# Redesigning a minibinder against an RHS repeat protein

The target was an RHS repeat protein from a Deltaproteobacteria bacterium, possibly a single domain of it.

Target sequence: MEETGLEVLLEELEMRYEYDATGRIAGTRNGGILPRFVLGRSREGCLWRFRVDLPAESLKAISRLAGREKGFPIETVGSPRPPERLVMIERLLSQNGVAARARREDVTRGGVSVAELWIID

Starting minibinder: MIEILKKIIKILKEILEPLIKERKKLLKKLEKVKNSKNHDPKLEEEIYEEIETVQYLIVAVAEKKFRTKKKLKKLEN

The predicted pose of the binder on its target:
Amino acid sequence: MEETGLEVLLEELEMRYEYDATGRIAGTRNGGILPRFVLGRSREGCLWRFRVDLPAESLKAISRLAGREKGFPIETVGSPRPPERLVMIERLLSQNGVAARARREDVTRGGVSVAELWIID
Amino acid sequence: MIEILKKIIKILKEILEPLIKERKKLLKKLEKVKNSKNHDPKLEEEIYEEIETVQYLIVAVAEKKFRTKKKLKKLEN
């Protein structure tokens, strides 16, 4: 087992985004939209990132939800089910007037799905 | 410096593997508690707190390993 899905997520997030000293998303490397929140799921656990401008109060509430996610259920055929707590995270982010809707991106290596990203712009 | 970084990476892998296994055990324990006829919400919450703790440790160790591997790659070039 050379590389875990969690390590793949770390590499993917490093390739996509620039981070400030506290680990918050401060920029994009390819000129795309700067997401408010990203949740990564792998078989080994979950990983998440916040945009720099989110209030500290929201970070704690959302981190608690994300830290309790079960992870990526790779054995399921068909469309992957969204993380159980994603709707609550979307609601917390939507309170500032900008609707929060997550979109999913599959993360593959060698043609195999090893992780996923749920991105809230 | 290269050999030291390789040793650190190996140690972090050895720390990470048991944490990943512990998280899986806690998830199985959680499902048993949630499906029990004698459902105990206090026990369920305690297991969620353990999962949360282990998840933060997994991320911390994995991030340290990731950064060490990047440093090693830089030196090997």
């Amino acid at each position: 087992m050379e590389e875990t899905g969690l390590e793949v997520l770390l590499e993917e997030l490093e390739m996509r985004y620039e981070y400030d000293a506290t680990g918050r998303i401060a920029g994009t490397r390819n000129g795309g939209i700067l997401p408010r929140f990203v949740l990564g799921r792998s078989r080994e656990g979950c990983l998440w990132r916040f945009r720099v401008d989110l209030p500290a109060e929201s970070l704690k509430a959302i981190s608690r939800l994300a830290g309790r996610e079960k992870g990526f259920p790779i054995e399921t055929v068909g469309s992957p089910r969204p993380p159980e707590r994603l709707v609550m995270i979307e609601r917390l982010l939507s309170q500032n007037g900008v609707a929060a809707r997550a979109r999913r991106e599959d993360v593959t290596r060698g043609g195999v799905s090893v992780a996923e990203l749920w991105i809230i712009d | 410096m290269i050999e030291i970084l390789k040793k650190i990476i190996k140690i972090l892998k050895e720390i990470l593997e048991p944490l990943i296994k512990e998280r899986k055990k806690l998830l199985k324990k959680l499902e048993k508690v949630k499906n029990s006829k004698n459902h105990d919400p206090k026990l369920e919450e305690e297991i969620y707190e353990e999962i949360e703790t282990v998840q933060y440790l997994i991320v911390a160790v994995a991030e340290k390993k990731f950064r060490t591997k990047k440093k090693l790659k830089k030196l090997e070039n």

Nothing was tested at the bench; all structures and effects on binding are computed predictions.

## R23Y

The first candidate, R23Y in the binder's first helix, left predicted binding essentially unchanged. Arginine had rested against target E44 and G45 and hydrogen-bonded to the backbone of target E69. Tyrosine kept that packing and bonded to the backbone of target G71 instead, apparently an even trade. The starting sequence remained the working design.

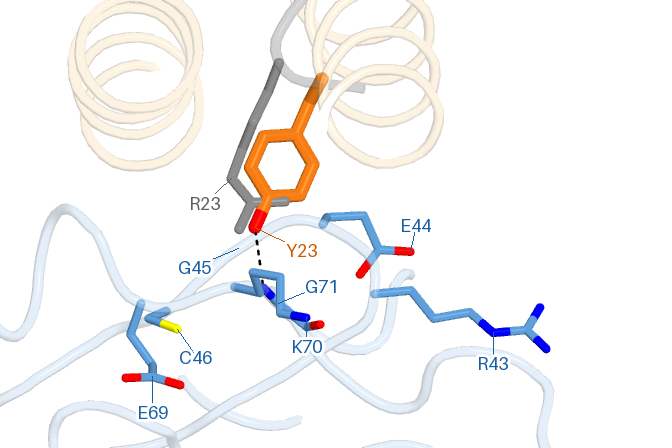
R23Y beside target E44, G45, E69 and G71, with the old side chain gray, the new one orange and target residues blue. These views use one predicted model apiece and draw its polar contacts as dashes; the text counts only contacts that most of the models share.

## I20V

Shortening a nearby side chain with I20V made no real difference to predicted affinity. Valine lay against target E44 just as isoleucine had, so the extra carbon seemed dispensable. I20 stayed.

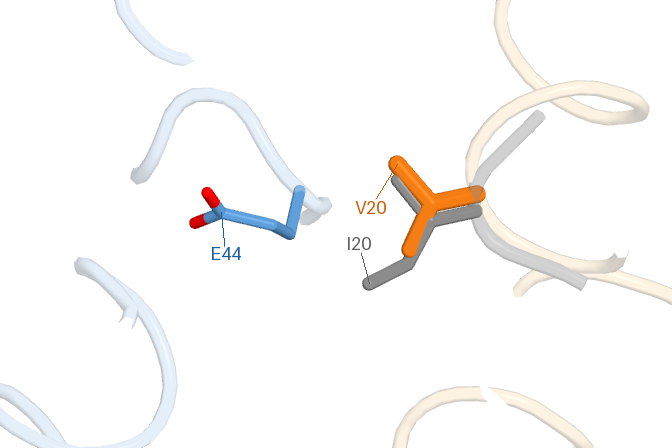
I20V next to target E44.

## K70N

With K70N, toward the end of the binder's second helix, predicted binding was about the same. The lysine's salt bridge to target E14 disappeared, and asparagine found no lasting partner. That ion pair probably contributed little, as is common for exposed ones. The change was not adopted.

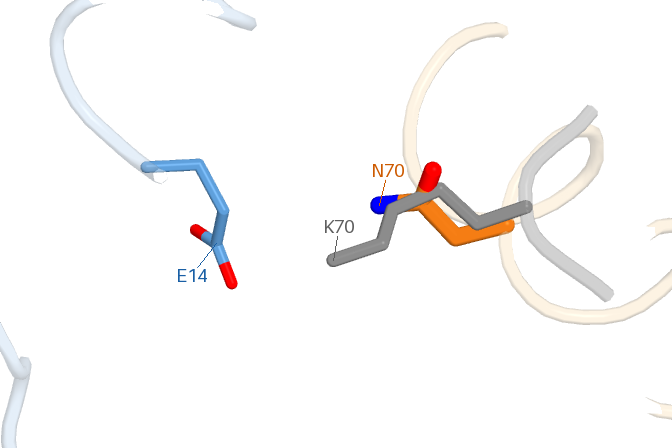
K70N and target E14.

## K65I

K65I, also in the second helix, improved predicted binding. Lysine had packed against target E7 and formed a salt bridge with it, whereas isoleucine only grazed it. Meanwhile, binder K13, L16 and E17 in the first helix gained contact with target M1. The benefit may therefore have come from how the binder settled against the target's N-terminus. This candidate became the working design.

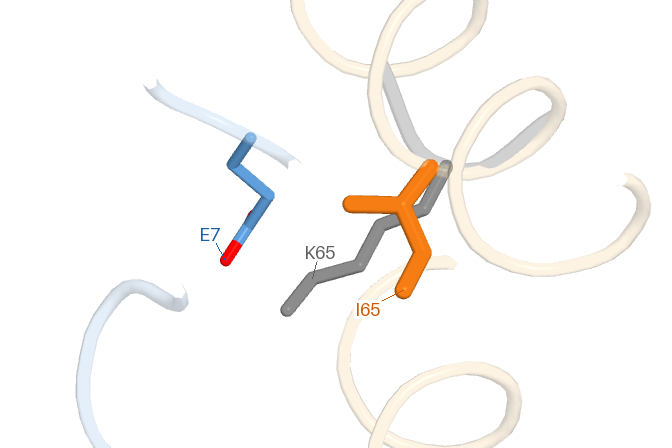
K65I alongside target E7.

## F66Y

Adding a hydroxyl to the neighboring ring, F66Y, raised predicted affinity. Phenylalanine had covered L10, E11 and E14 on a target helix. Tyrosine kept L10 and E11 but left E14, while binder I65 closed onto target E7 and binder R23 lost touch with target G45. A more polar ring may suit this acidic surface, although no new hydrogen bond appeared to account for the gain. Y66 was carried forward.

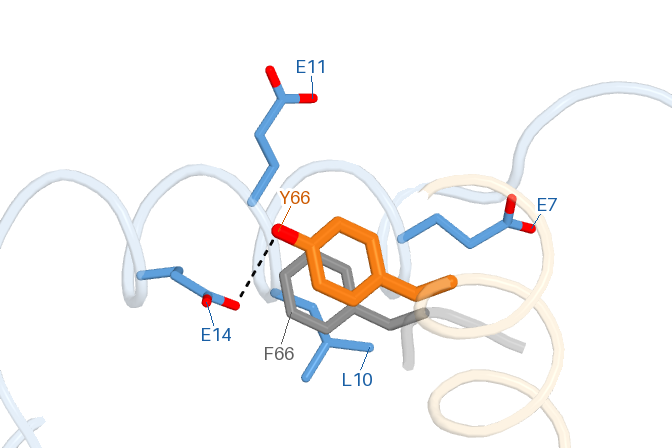
F66Y against target E7, L10, E11 and E14.

## E52M

The E52M candidate, altered midway along the second helix, was predicted to bind about as well as the working design. Glutamate had packed and paired with target R68; methionine lay against target R64 and G67 instead. Binder E49 picked up a salt bridge to R68, which, with the new packing, may have offset the loss. E52 was retained.

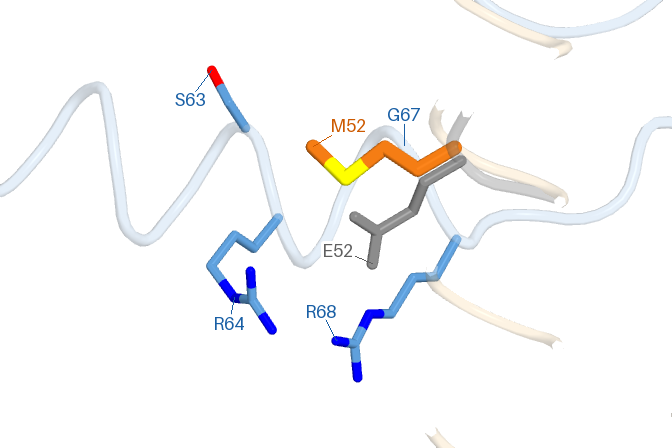
E52M among target R64, G67 and R68.

## K69L

Predicted binding was reduced by K69L, in the second helix. Lysine had formed a salt bridge with target E7, which leucine hardly reached, and binder I65 lost its packing there too. With the lysine at 65 already gone, K69 was probably the main remaining counter-charge for E7, and it stayed.

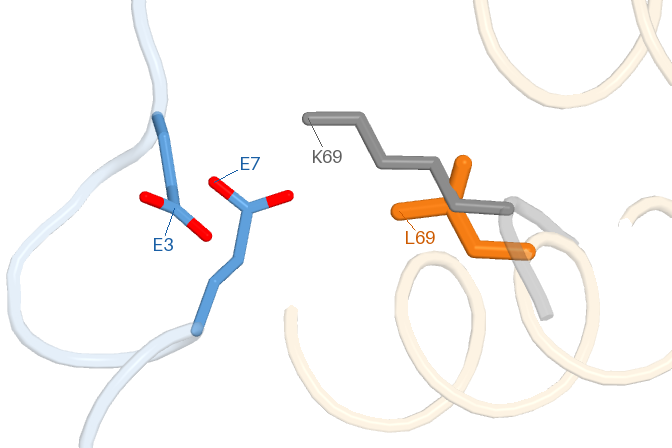
K69L near target E3 and E7.

## R23L

Back in the first helix, R23L lowered predicted affinity and was dropped. Leucine could not replace arginine's hydrogen bond to the target E69 backbone and only brushed target E44. Binder Q55 also stopped packing on target C46. Since tyrosine had been tolerated, the position seemed to need a long side chain able to donate a hydrogen bond.

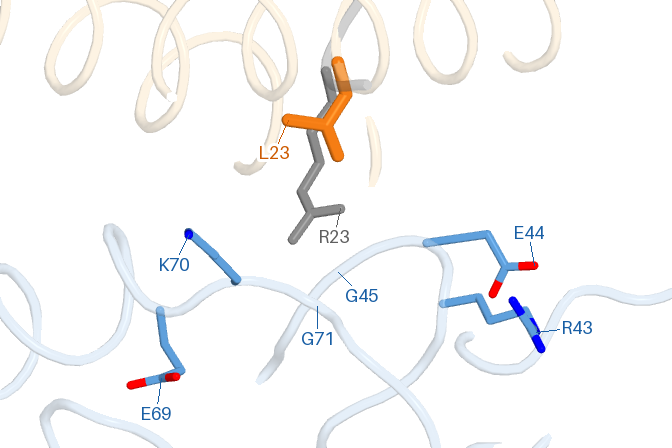
R23L facing target E44, G45 and E69.

## E52D

E52D was predicted to bind much worse. Aspartate preserved both the packing and the salt bridge with target R68, but binder R23 lost contact with target E44, and binder Q55 its packing on target G45 and C46. Perhaps the shorter side chain could reach R68 only by shifting the binder; aspartate is also a poorer helix former. Given the tolerance for methionine, length appeared to matter more than charge. The working design kept E52.

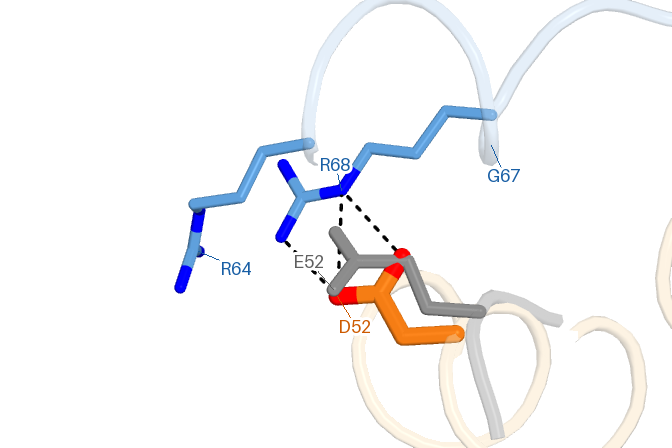
E52D with target R64, G67 and R68.

## Y66H

A smaller ring, Y66H, gave lower predicted affinity. Histidine still lay on target L10 and E11 and even added a hydrogen bond to target E14, so the contacts did not explain the decline. Possibly it covered the leucine less effectively than tyrosine, which remained in place.

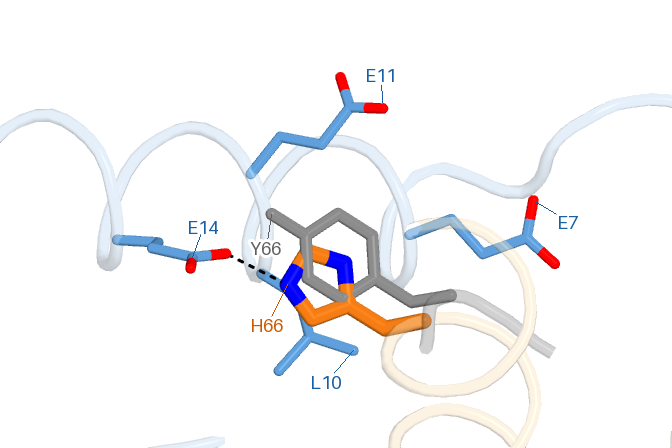
Y66H over target L10, E11 and E14.

## R67K

Exchanging one base for another in the second helix, R67K, left predicted binding unchanged. Arginine had made a salt bridge to target E14, and lysine held no consistent contact. As with binder K70, giving up a bridge to E14 seemed to cost little. R67 was left as it was.

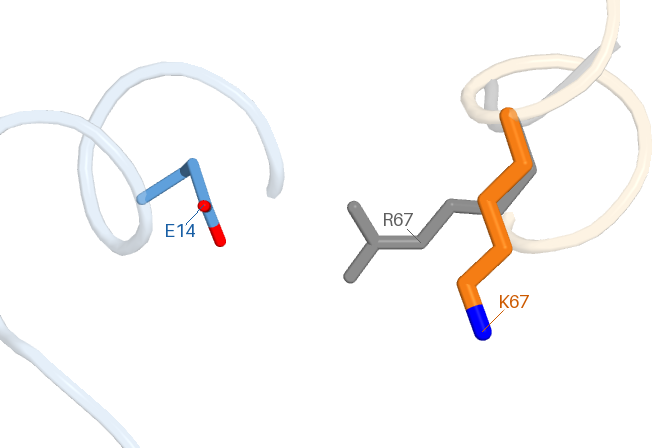
R67K and target E14.

## Y48I

Y48I, early in the second helix, reduced predicted binding and was set aside. Tyrosine had packed against target R68 and R85 and hydrogen-bonded to R85. Isoleucine kept only R68, and binder Q55 lost its packing on target G45 and C46. Leaving R85 without a polar partner was a plausible cause.

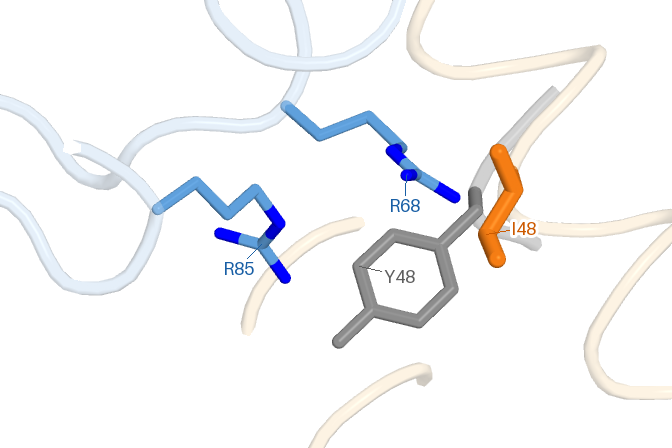
Y48I beside target R68 and R85.

## E63W

Predicted affinity was far lower with E63W, in the second helix. In the working design, the glutamate made only glancing contact with target L10 and R49. Tryptophan packed on L10, but binder V59 came away from target L47. The bulky ring may have propped the helix off the target's strand, sacrificing an existing hydrophobic contact. The change was discarded.

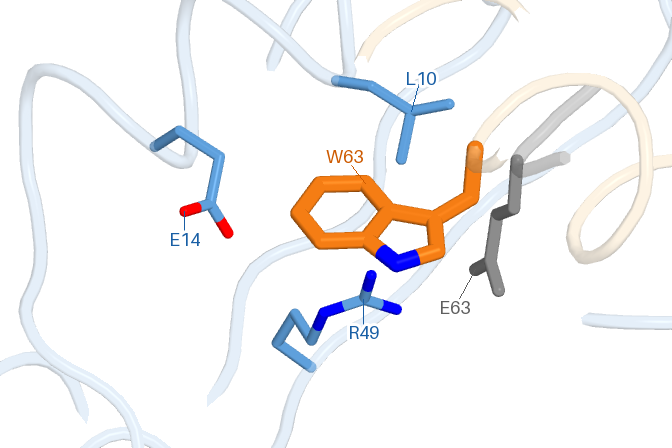
E63W near target L10, E14 and R49.

## I65A

Trimmed by I65A, the binder was predicted to bind worse. Alanine lost isoleucine's contact with target E7, and binder L16 separated from target M1. Considering lysine, isoleucine and alanine together, moderate hydrophobic bulk here seemed to help seat the binder by the target's N-terminus. I65 was kept.

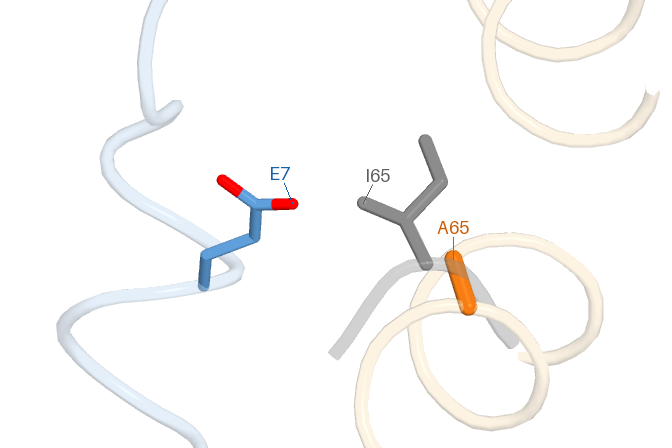
I65A opposite target E7.

## Y48E

Y48E left predicted affinity about level. Glutamate kept tyrosine's packing on target R68 and replaced the hydrogen bond to target R85 with a salt bridge. Set beside the isoleucine result, this suggested that engaging R85 mattered more than having a ring. The working design kept Y48.

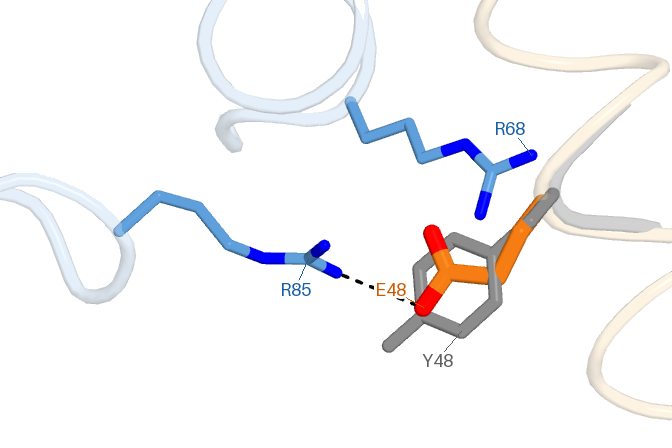
Y48E with target R68 and R85.

## E63S

Predicted binding hardly moved with E63S. Serine, like glutamate, just skimmed target L10, and the faint contact with target R49 vanished. Unlike with tryptophan, binder V59 stayed on target L47, so this position apparently tolerated less bulk more readily than more. E63 remained.

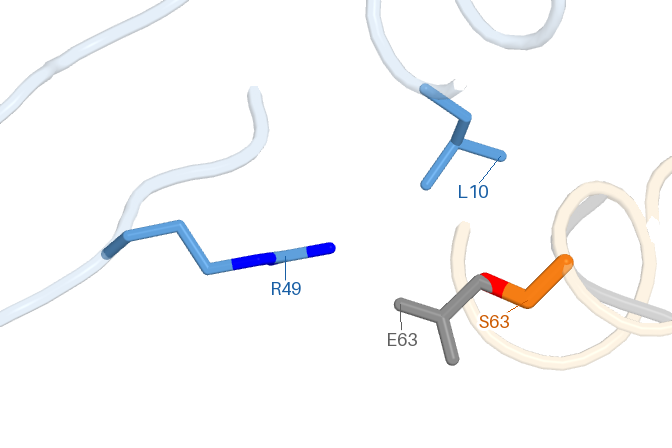
E63S near target L10 and R49.

## K13I

In the first helix, K13I had no clear effect on predicted binding. Isoleucine packed on target M1 as lysine had, though binder L16 lost M1 and binder I65 lost target E7. Lysine's aliphatic stem may already have supplied what the methionine needed, and the change was not taken up.

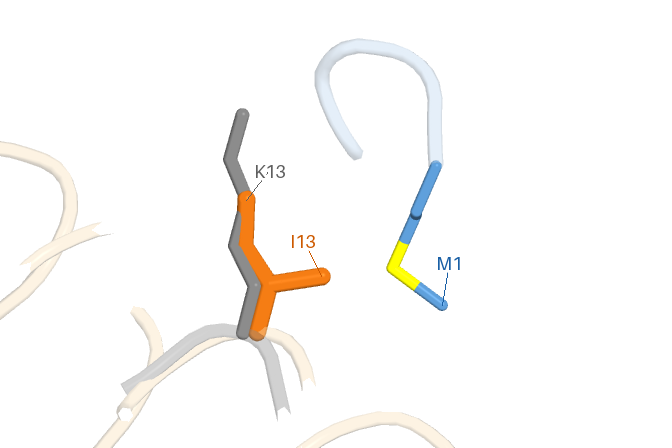
K13I against target M1.

## Q55N

Shortening the amide in the middle of the second helix, Q55N, improved predicted binding. Glutamine had packed on target G45 and C46 and hydrogen-bonded to the C46 backbone. Asparagine kept both the bond and the packing at C46 but gave up G45, which binder R23 now touched. The shorter side chain may have made the same bond with less flexibility to lose. This candidate became the working design.

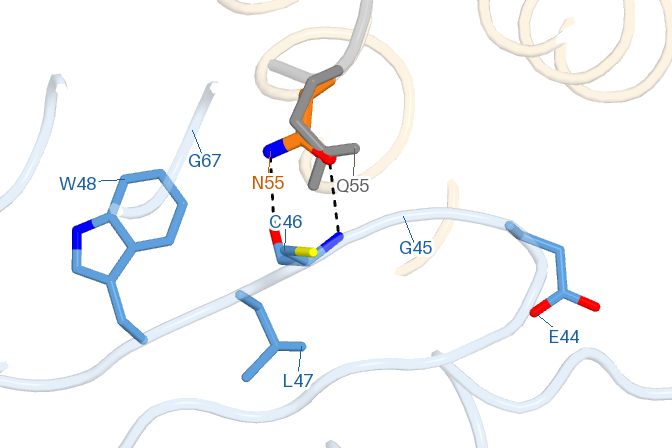
Q55N beside target G45, C46, L47 and W48.

## The final design: K65I, F66Y and Q55N

The best design overall carried these three changes and was predicted to bind far better than the starting one, with a confidently modelled interface.

Final sequence: MIEILKKIIKILKEILEPLIKERKKLLKKLEKVKNSKNHDPKLEEEIYEEIETVNYLIVAVAEKIYRTKKKLKKLEN

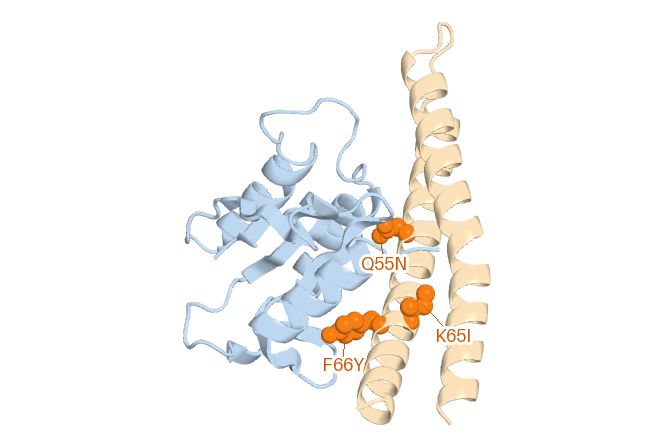
The final complex, with the target pale blue, the binder pale orange and the side chains that differ from the start as orange spheres.

## What this target wants

The predictions favored a second helix running across the target's strand, with a short amide at binder position 55 bonding to the target C46 backbone. Beside it, binder Y56, V59 and A62 covered target W48, L47 and L6, although those positions were never varied.

Facing target R64, R68 and R85, the models preferred a long side chain at binder position 52 (glutamate or methionine) and a partner for R85 at 48 (tyrosine or glutamate). Facing the acidic target helix, they favored isoleucine at 65, tyrosine at 66 and a lysine at 69 to pair with target E7. In the first helix, position 23 did best with a long hydrogen-bond donor reaching the backbone of the target's E69 to G71 loop.

Binder positions 13, 20, 67 and 70 each tolerated the change tried. The predictions argued most strongly against aspartate at 52 and tryptophan at 63, and also against aliphatic replacements at 23, 48 and 69, alanine at 65 and histidine at 66.